User: What chemical problem does this site on the EGF-like domain-containing protein from Paralvinella palmiformis pose for an antibody Fv?

The target sequence is: MKRCQQYCSIWEVKVGACGANVLCYNGATCIDTGNGWHTCSCPYGYTGARCGIAERVNFARHPKTTCIASSRISDDYRCEKTLDGSLQTSWVCNMRTVGQWLKVQFSGYIGVDEMKLWDRCHLRDQAKTAKLEFSDNSSFTVYGTCTGIQQSIICGYPISGIDFQPKPMPITEWIKLTVLQICGSDPNGNFGLHEVEIFGHFISK

The starting Fv is: VH: EVQLEESGPELVKPGASVKISCKASGYTFKYHVYNWLRQKPGQGLEWIGWVIERYKGYNEKFKDKATLTADTSSSIVYMHLSSLTSDDNAVYFCTRNGSLIPGLYWGEGTLLTVSS VL: DILMTQTPLSLPVSLGDQASISCRSSQSLKDEYDDSLLEWYLQKPGQSPTLLIYKVSDRASGVPDRFSGSGSGTDFTLKISRVEAEDLGVYYCFQAKKLPLTFGAGTKLEVK

Predicted structure:
Amino acid sequence: MKRCQQYCSIWEVKVGACGANVLCYNGATCIDTGNGWHTCSCPYGYTGARCGIAERVNFARHPKTTCIASSRISDDYRCEKTLDGSLQTSWVCNMRTVGQWLKVQFSGYIGVDEMKLWDRCHLRDQAKTAKLEFSDNSSFTVYGTCTGIQQSIICGYPISGIDFQPKPMPITEWIKLTVLQICGSDPNGNFGLHEVEIFGHFISK
Amino acid sequence: EVQLEESGPELVKPGASVKISCKASGYTFKYHVYNWLRQKPGQGLEWIGWVIERYKGYNEKFKDKATLTADTSSSIVYMHLSSLTSDDNAVYFCTRNGSLIPGLYWGEGTLLTVSS
Amino acid sequence: DILMTQTPLSLPVSLGDQASISCRSSQSLKDEYDDSLLEWYLQKPGQSPTLLIYKVSDRASGVPDRFSGSGSGTDFTLKISRVEAEDLGVYYCFQAKKLPLTFGAGTKLEVK
């Protein structure tokens, strides 16, 4: 946006270049484009000419999103495998008990409008039901499909999705998913997830 | 019952591109993985890649040749093949992974002929 | 990549004979649940492949019990106890353990 008409009493060369009077919002980097003009390089989750508009993104893919989990069977199956955008990697618990959990931490407050959980291929690794909790004290029950193509590295990837509209959208700094029941006839399965997708936008305080 | 209907035979010139389609019916489309494979005349089977919704993966051999997409609203999986040569002459199969019983459910195949 | 080696590549038989086809993988096909992710397909002339056996030894629906599979890890065998005319075609082993997914070169079962 050009504000130079209000400030250009002398001549217009000062407007548009990076300096003390140029604002790039939300931690964006100002880049001089030459000739007295600038652009803002927006961080993930923001858009607009000055990066002042919260963008709907998948927060699982945000560079500052982190996780912790109740357990993992090995480093190859750590919780970060649910955040890497690959259905070829997964988090897998090291214990075959109900109550395993995954917590995903964001770098700020987000409003969550949709989640998708991409299950592991084997039924005994899939949750039949799980509790989903948010830092705003809201909680929900997630119901899995318990459908599986267990004997391939590429499976059907059953999807458990939650659409938070028209319900109140959770506003949160983290999510926590806790397994309540496991699919299949083996109650001692090794729960895991290939991917977690968390759609929403940053919320200003 | 799984049914996969592939597009009909294609005859194309060298250097062209082609888009082969695979329409799924008899089940809910969006919950299944689809694959593409090829079989050159008198030869065995080669796996090209897989797709489910926005996720896809490729055999490294085909990463610069094939592009896989899925259109959930129409229940169609596509494979786009670029820069065609006579080395691309083959029957191309789409498959769906099984759900409760493993294995691949095969379409009838699409014959691709790149004319000299 | 996991290399799948089938032997023999051509298997002439008389109808009623037993047939045996070997498949070896360059890496173990065992998953973390100790199942070997090996499948057998039959491709009849002019047709798409059809599933015969999954998980080494489990027959697909409608597959006669004259077909049996065995093995584990890296060595696998498909046996046909009494070959019938409808069994003629090309047999492929297939691994679903690791990307890229790979097939054996095929074994053509044909009449002597």
């Amino acid at each position: 946006m050009k504000r130079c008409q209000q400030y250009c009493s002398i001549w217009e060369v000062k407007v548009g270049a990076c300096g003390a009077n140029v604002l790039c919002y939300n931690g964006a980097t100002c880049i001089d484009t030459g000739n007295g003009w600038h652009t803002c390089s927006c961080p993930y989750g923001y858009t607009g000419a000055r990066c002042g508009i919260a963008e709907r993104v998948n927060f699982a893919r945000h560079p500052k999103t982190t996780c912790i989990a109740s357990s993992r069977i090995s480093d190859d199956y750590r919780c970060e495998k649910t955040l890497d955008g690959s259905l070829q990697t997964s988090w897998v618990c090291n214990m075959r008990t109900v109550g395993q959990w995954l917590k995903v931490q964001f770098s700020g407050y987000i409003g969550v409008d949709e989640m998708k959980l991409w299950d592991r291929c084997h039924l005994r690794d899939q949750a039949k039901t799980a509790k989903l909790e948010f830092s705003d004290n809201s909680s929900f029950t997630v119901y899995g499909t318990c459908t599986g193509i267990q004997q391939s590295i590429i499976c059907g990837y059953p999807i458990s999705g939650i659409d938070f509209q028209p319900k109140p959208m959770p506003i949160t700094e983290w999510i926590k998913l806790t397994v309540l029941q496991i699919c299949g006839s083996d109650p001692n399965g090794n729960f895991g997830l290939h991917e977690v997708e968390i759609f929403g936008h940053f919320i200003s305080k | 019952e799984v049914q996969l209907e592939e597009s009909g035979p294609e005859l194309v010139k060298p250097g062209a591109s082609v888009k082969i389609s695979c329409k799924a019916s008899g089940y809910t489309f969006k919950y299944h993985v689809y694959n593409w494979l090829r079989q050159k005349p008198g030869q065995g089977l080669e796996w090209i890649g897989w797709v489910i919704e926005r996720y896809k993966g490729y055999n490294e051999k085909f990463k610069d040749k094939a592009t896989l997409t899925a259109d959930t609203s129409s229940s169609i999986v596509y494979m786009h093949l670029s820069s065609l040569t006579s080395d691309d002459n083959a029957v191309y199969f789409c498959t769906r992974n099984g759900s409760l019983i493993p294995g691949l459910y095969w379409g009838e195949g699409t014959l691709l002929t790149v004319s000299s | 990549d996991i290399l799948m080696t089938q032997t023999p590549l051509s298997l002439p038989v008389s109808l009623g004979d037993q047939a045996s086809i070997s498949c070896r993988s360059s890496q173990s096909l065992k998953d973390e649940y100790d199942d070997s992710l090996l499948e057998w397909y039959l491709q009849k002339p002019g047709q798409s492949p059809t599933l015969l056996i999954y998980k080494v030894s489990d027959r697909a629906s409608g597959v006669p019990d004259r077909f049996s599979g065995s093995g584990s890890g890296t060595d696998f065998t498909l046996k046909i106890s009494r070959v019938e005319a409808e069994d003629l075609g090309v047999y492929y082993c297939f691994q679903a353990k690791k990307l890229p997914l790979t097939f054996g070169a095929g074994t053509k079962l044909e009449v002597k």

Advisor: The site mixes greasy side chains with charged ones, so a binder must cover hydrophobic surface without stranding charges away from water. All structures and outcomes here are computed, and none has been checked by experiment.

Numbering is sequential along each chain. Binder residues carry HC or LC, and unprefixed residues belong to the target. Initially, HC CDR-H2 lies against L87, W118, K116 and E197, both chains surround I154, and LC CDR-L1 reaches the charged stretch from R120 to D125. Each variant is compared with the baseline, the best design so far.

User: What does LC Y33I/L37F do in CDR-L1?

Advisor: Predicted affinity decreases. LC Y33 hydrogen-bonds to R120 and D125 and packs against H122, R124 and D125, whereas isoleucine keeps only R124. LC F37 shifts from Q151 to Q150, and LC K55 also loses Q151. The missing hydrogen bonds may matter, but neither edit is isolated.

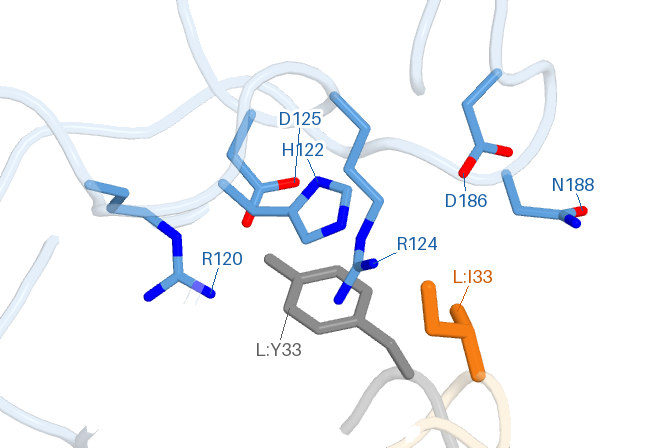
LC Y33I near R120, H122, R124 and D125, with the old side chain gray, the new one orange and target residues blue. Here and below, any dashes link polar atoms that lie close in one sampled model; a bond that most other predictions lack is treated as absent in the text.

User: And HC Y31R, in CDR-H1?

Advisor: The calculation favors it, and it becomes the baseline. Tyrosine has no consistent target contact, while arginine grazes G156 and I159. Its long, flexible side chain may help, though such light contact hardly explains the gain.

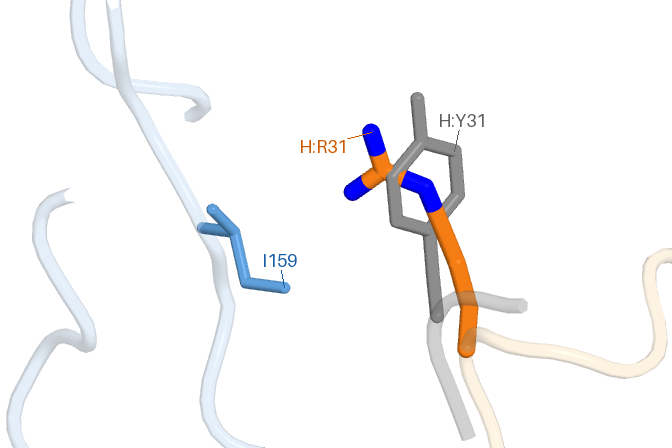
HC Y31R beside I159.

User: What about HC S99H with LC L99S, one in each CDR3?

Advisor: The pair is predicted to destabilize the complex. LC L99 packs against Q88, I153 and I154, but serine only brushes the first two. HC H99 keeps a faint contact with I149 and drops Q151. Despite new contacts nearby, LC A96 loses its S152 packing and its backbone hydrogen bond to I153. Poorer hydrophobic cover is a plausible cause.

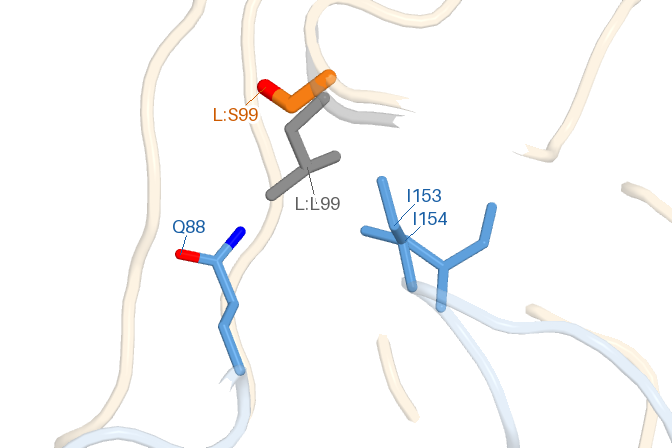
LC L99S with Q88, I153 and I154.

User: How does HC V33I/S99H with LC L37F fare?

Advisor: It is strongly disfavored by the calculation. HC I33 in CDR-H1 adds C155 to its I154 contact, HC H99 hydrogen-bonds to Y157, and LC F37 adds Q150. However, LC A96 again loses S152 and I153, and LC Y33 loses its bond to R120. The added bulk may displace existing contacts.

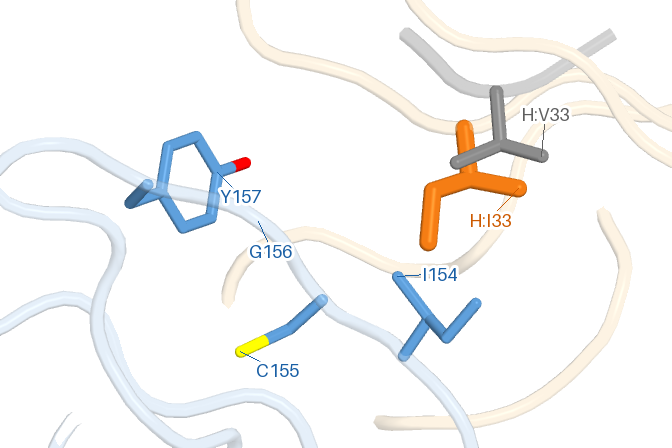
HC V33I with I154, C155, G156 and Y157.

User: What happens with HC R31F and LC Y33F?

Advisor: Predicted affinity decreases sharply. No reliable binding arrangement emerges, so the new contacts are unknown. The edits remove the arginine near I159 and the hydroxyl that can bond to R120 and D125, and either loss could contribute.

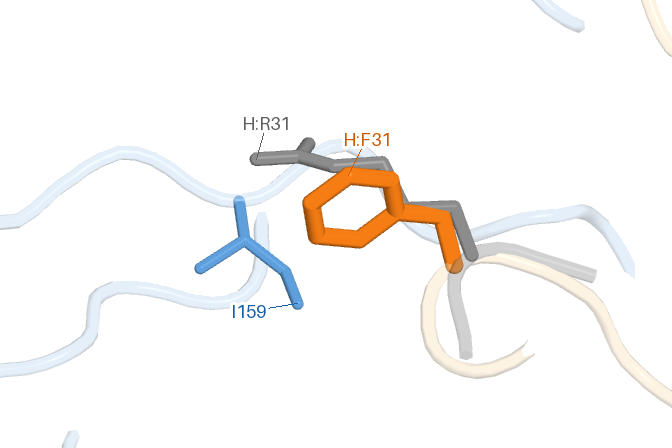
HC R31F near I159, overlaid on the baseline pose.

User: And LC L101V, in CDR-L3?

Advisor: Predicted affinity is essentially unchanged, so the baseline stays. Leucine only skims I153 and I154, and the shorter valine makes no lasting contact. HC R31 gains hydrogen bonds to the target backbone while LC Y33 and LC A96 each lose one, perhaps balancing out.

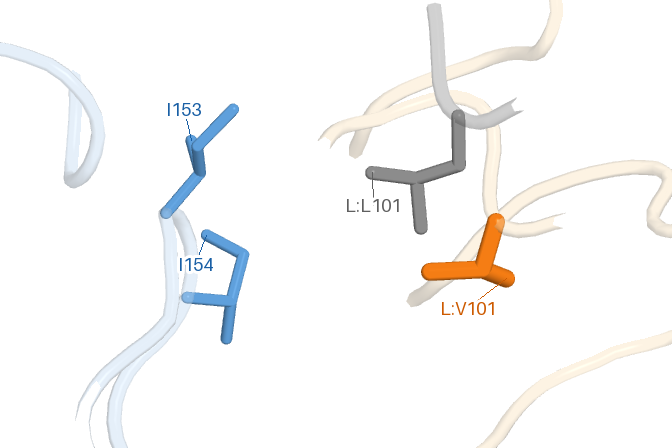
LC L101V beside I153 and I154.

User: What about HC S99L/P102Q, in CDR-H3?

Advisor: The calculation is indifferent, and the baseline stands. HC L99 grazes I149, much as serine does, and HC Q102 packs against I149 where proline meets Q151. The contacts of HC V33 with I154 and LC L99 with Q88 disappear. This stretch of the loop appears fairly tolerant.

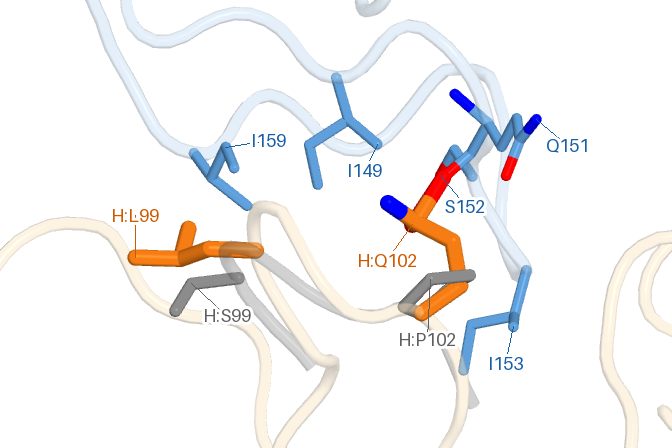
HC S99L/P102Q with I149, Q151, S152, I153 and I159.

User: How does HC V33F/Y55G with LC D31A turn out?

Advisor: It is predicted to destabilize the complex severely, leaving no trustworthy pose. Glycine removes the CDR-H2 ring that covers G85, L87 and W118 and hydrogen-bonds to E197. HC F33 may also crowd I154, while LC D31 in CDR-L1 has only a faint Q150 contact to lose. Their separate effects are unknown.

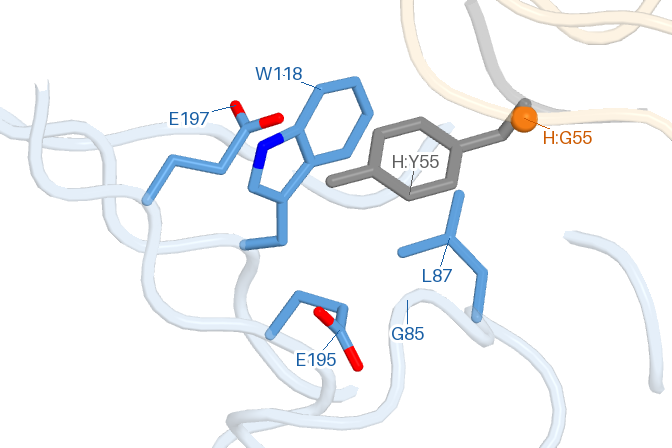
HC Y55G near G85, L87, W118, E195 and E197, overlaid on the baseline pose.

User: And HC L100G/P102L with LC Y33L?

Advisor: Predicted affinity decreases greatly, and the Fv cannot be placed reliably. HC L100 has no regular target contact and HC P102 meets Q151, but adding glycine and removing proline could loosen CDR-H3. LC L33 also cannot make tyrosine's side-chain hydrogen bonds.

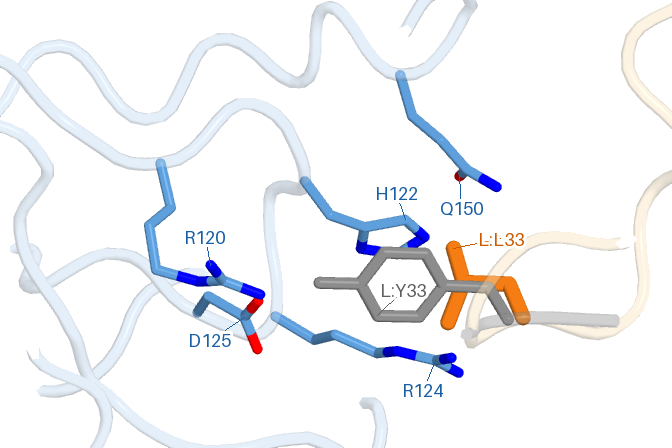
LC Y33L near R120, H122, R124, D125 and Q150, overlaid on the baseline pose.

User: What does HC R31K with LC L37A/L99V do?

Advisor: The calculation heavily disfavors it and finds no convincing pose. Lysine keeps the charge near I159 but offers fewer hydrogen-bond donors. The LC edits shorten leucines that cover Q151 and the Q88, I153 and I154 patch, so several small losses may add up.

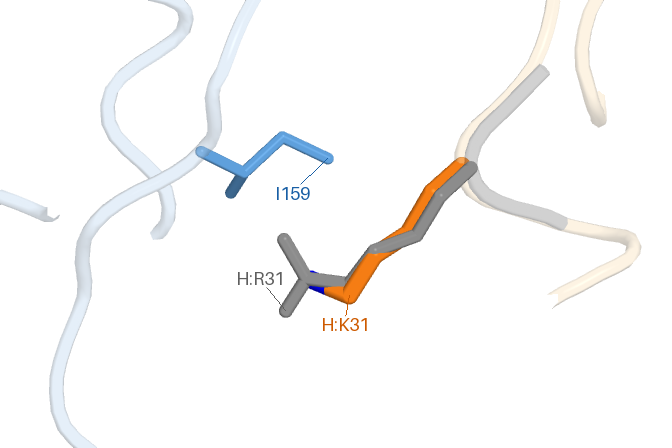
HC R31K near I159, overlaid on the baseline pose.

User: What about HC Y55R alone?

Advisor: Predicted affinity decreases steeply, with no dependable arrangement of the complex. Arginine could in principle pair with E197, but it gives up the ring lying against G85, L87 and W118. This single edit suggests that ring packing matters more here than an opposite charge.

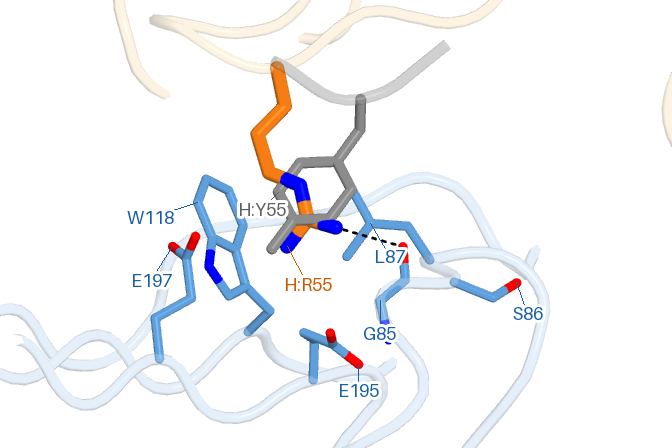
HC Y55R with G85, S86, L87, W118, E195 and E197.

User: And HC G98Y with LC Y33S/A96L?

Advisor: This variant is predicted to stabilize the complex, and all three edits enter the baseline. HC Y98 in CDR-H3 brushes Y157, where glycine touches nothing consistently. LC L96 in CDR-L3 trades S152 packing and the I153 bond for a backbone hydrogen bond to S152. LC S33 keeps only a light touch on H122, so the tyrosine's network is dispensable in this setting. HC R31 also bonds to the L117 and S160 backbones and packs against G161. No single edit can take the credit.

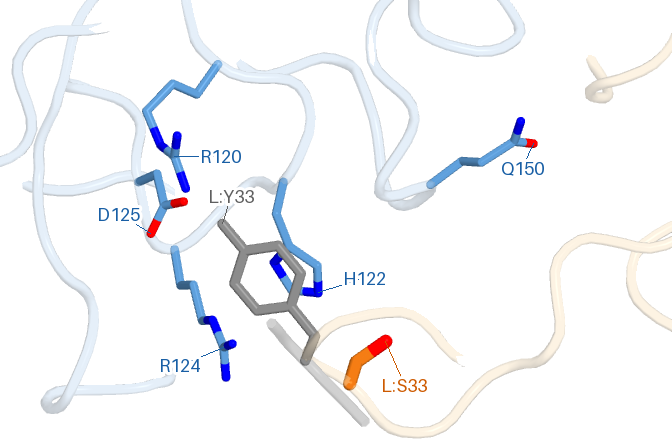
LC Y33S with R120, H122, R124, D125 and Q150.

User: How about HC Y55Q with LC L37I/K55G?

Advisor: It is strongly disfavored by the calculation, and no credible pose results. LC L37 now only grazes Q150, Q151 and S152, and LC K55 in CDR-L2 has no persistent contact. Removing the HC Y55 ring from L87 and W118 is therefore the likeliest cause, consistent with the arginine result.

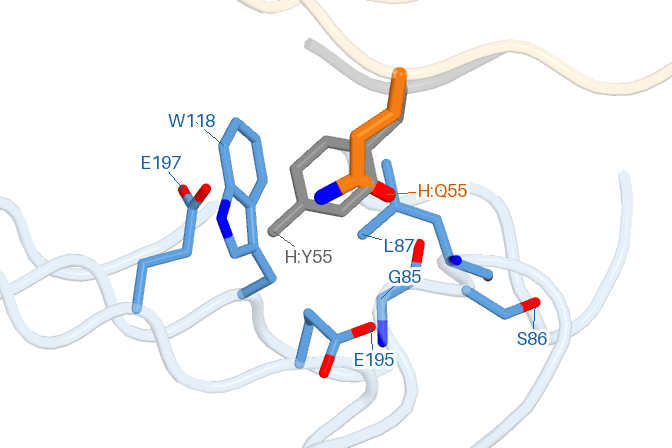
HC Y55Q with G85, S86, L87, W118, E195 and E197.

User: What happens with HC N97Q and LC E32F?

Advisor: Predicted affinity holds level, and the baseline is kept. In CDR-H3, both amides pack against Y157. In CDR-L1, phenylalanine gives up a salt bridge to R124 but packs against H122 and removes a negative charge near D125. These effects may cancel.

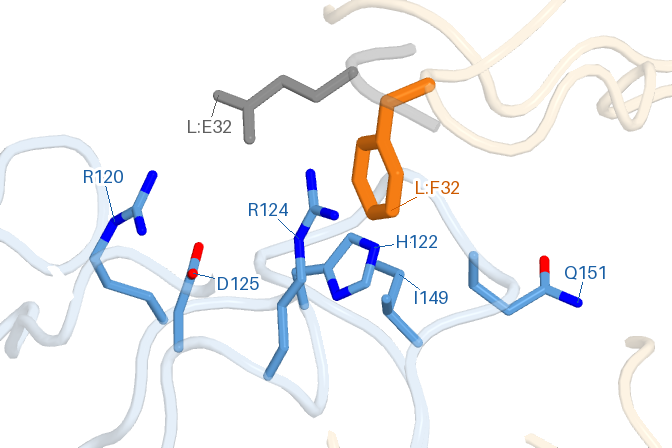
LC E32F with R120, H122, R124, D125, I149 and Q151.

User: And HC Y55F with LC S33Y?

Advisor: Predicted affinity increases, making this the baseline. HC F55 loses the hydrogen bond to E197 but keeps tyrosine's packing against G85, L87, W118, E195 and E197, suggesting that the ring is what counts. The restored LC Y33 packs against and hydrogen-bonds to H122, which serine only skims. Either edit could supply the gain.

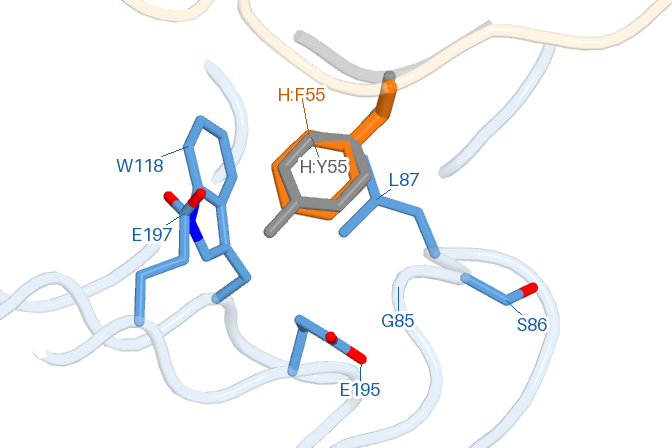
HC Y55F with G85, S86, L87, W118, E195 and E197.

User: What does HC Y98W do?

Advisor: The calculation shows no clear preference, so tyrosine stays. Both rings only brush Y157, and the larger one apparently finds little extra surface. LC L96 gains packing against S152 without an overall benefit.

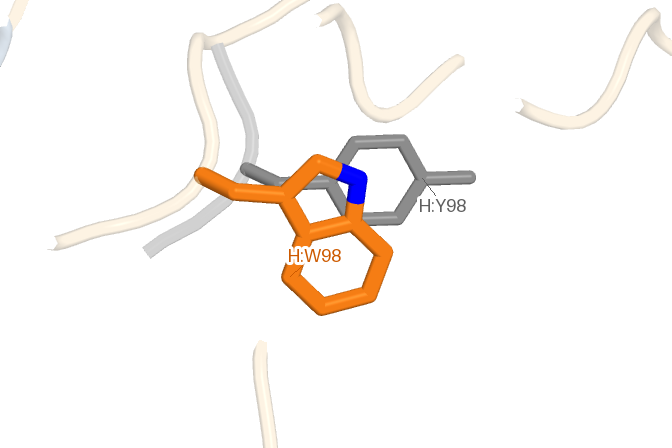
HC Y98W, with no target residue close enough to be drawn.

User: Which design comes out best, and what does this target want?

Advisor: The best carries HC Y31R/Y55F/G98Y and LC A96L. The calculation favors it greatly over the start, with moderate confidence in the modelled interface.

Its sequence is: VH: EVQLEESGPELVKPGASVKISCKASGYTFKRHVYNWLRQKPGQGLEWIGWVIERFKGYNEKFKDKATLTADTSSSIVYMHLSSLTSDDNAVYFCTRNYSLIPGLYWGEGTLLTVSS VL: DILMTQTPLSLPVSLGDQASISCRSSQSLKDEYDDSLLEWYLQKPGQSPTLLIYKVSDRASGVPDRFSGSGSGTDFTLKISRVEAEDLGVYYCFQLKKLPLTFGAGTKLEVK

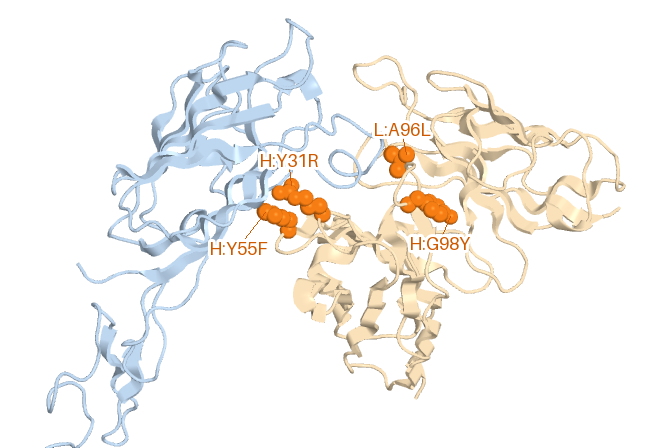
The final complex, with the target pale blue, the binder pale orange and side chains differing from the start as orange spheres.

The predictions favor an aromatic ring at HC 55 against L87 and W118, with no need for a hydroxyl. They favor arginine at HC 31, which in the final model forms a salt bridge with D163 and hydrogen-bonds to the backbones of L117, I159, S160 and I162. Beside these, HC E53 pairs with K116 and HC R54 with E197, although neither is varied.

Hydrophobic cover comes from HC V33, HC W50 and HC I52 around I154, I159 and W118, and from LC L99 on I153. CDR-H3 rests against Y157. Tyrosine suits LC 33 beside H122, though serine is tolerated in one combination. HC Y98 and LC L96 are supported only jointly.

The clearest thing to avoid is losing the HC 55 ring. Variants that enlarge HC V33, shrink LC L99 or replace LC L37 or HC R31 are also disfavored, but each carries other edits, so those warnings are less certain.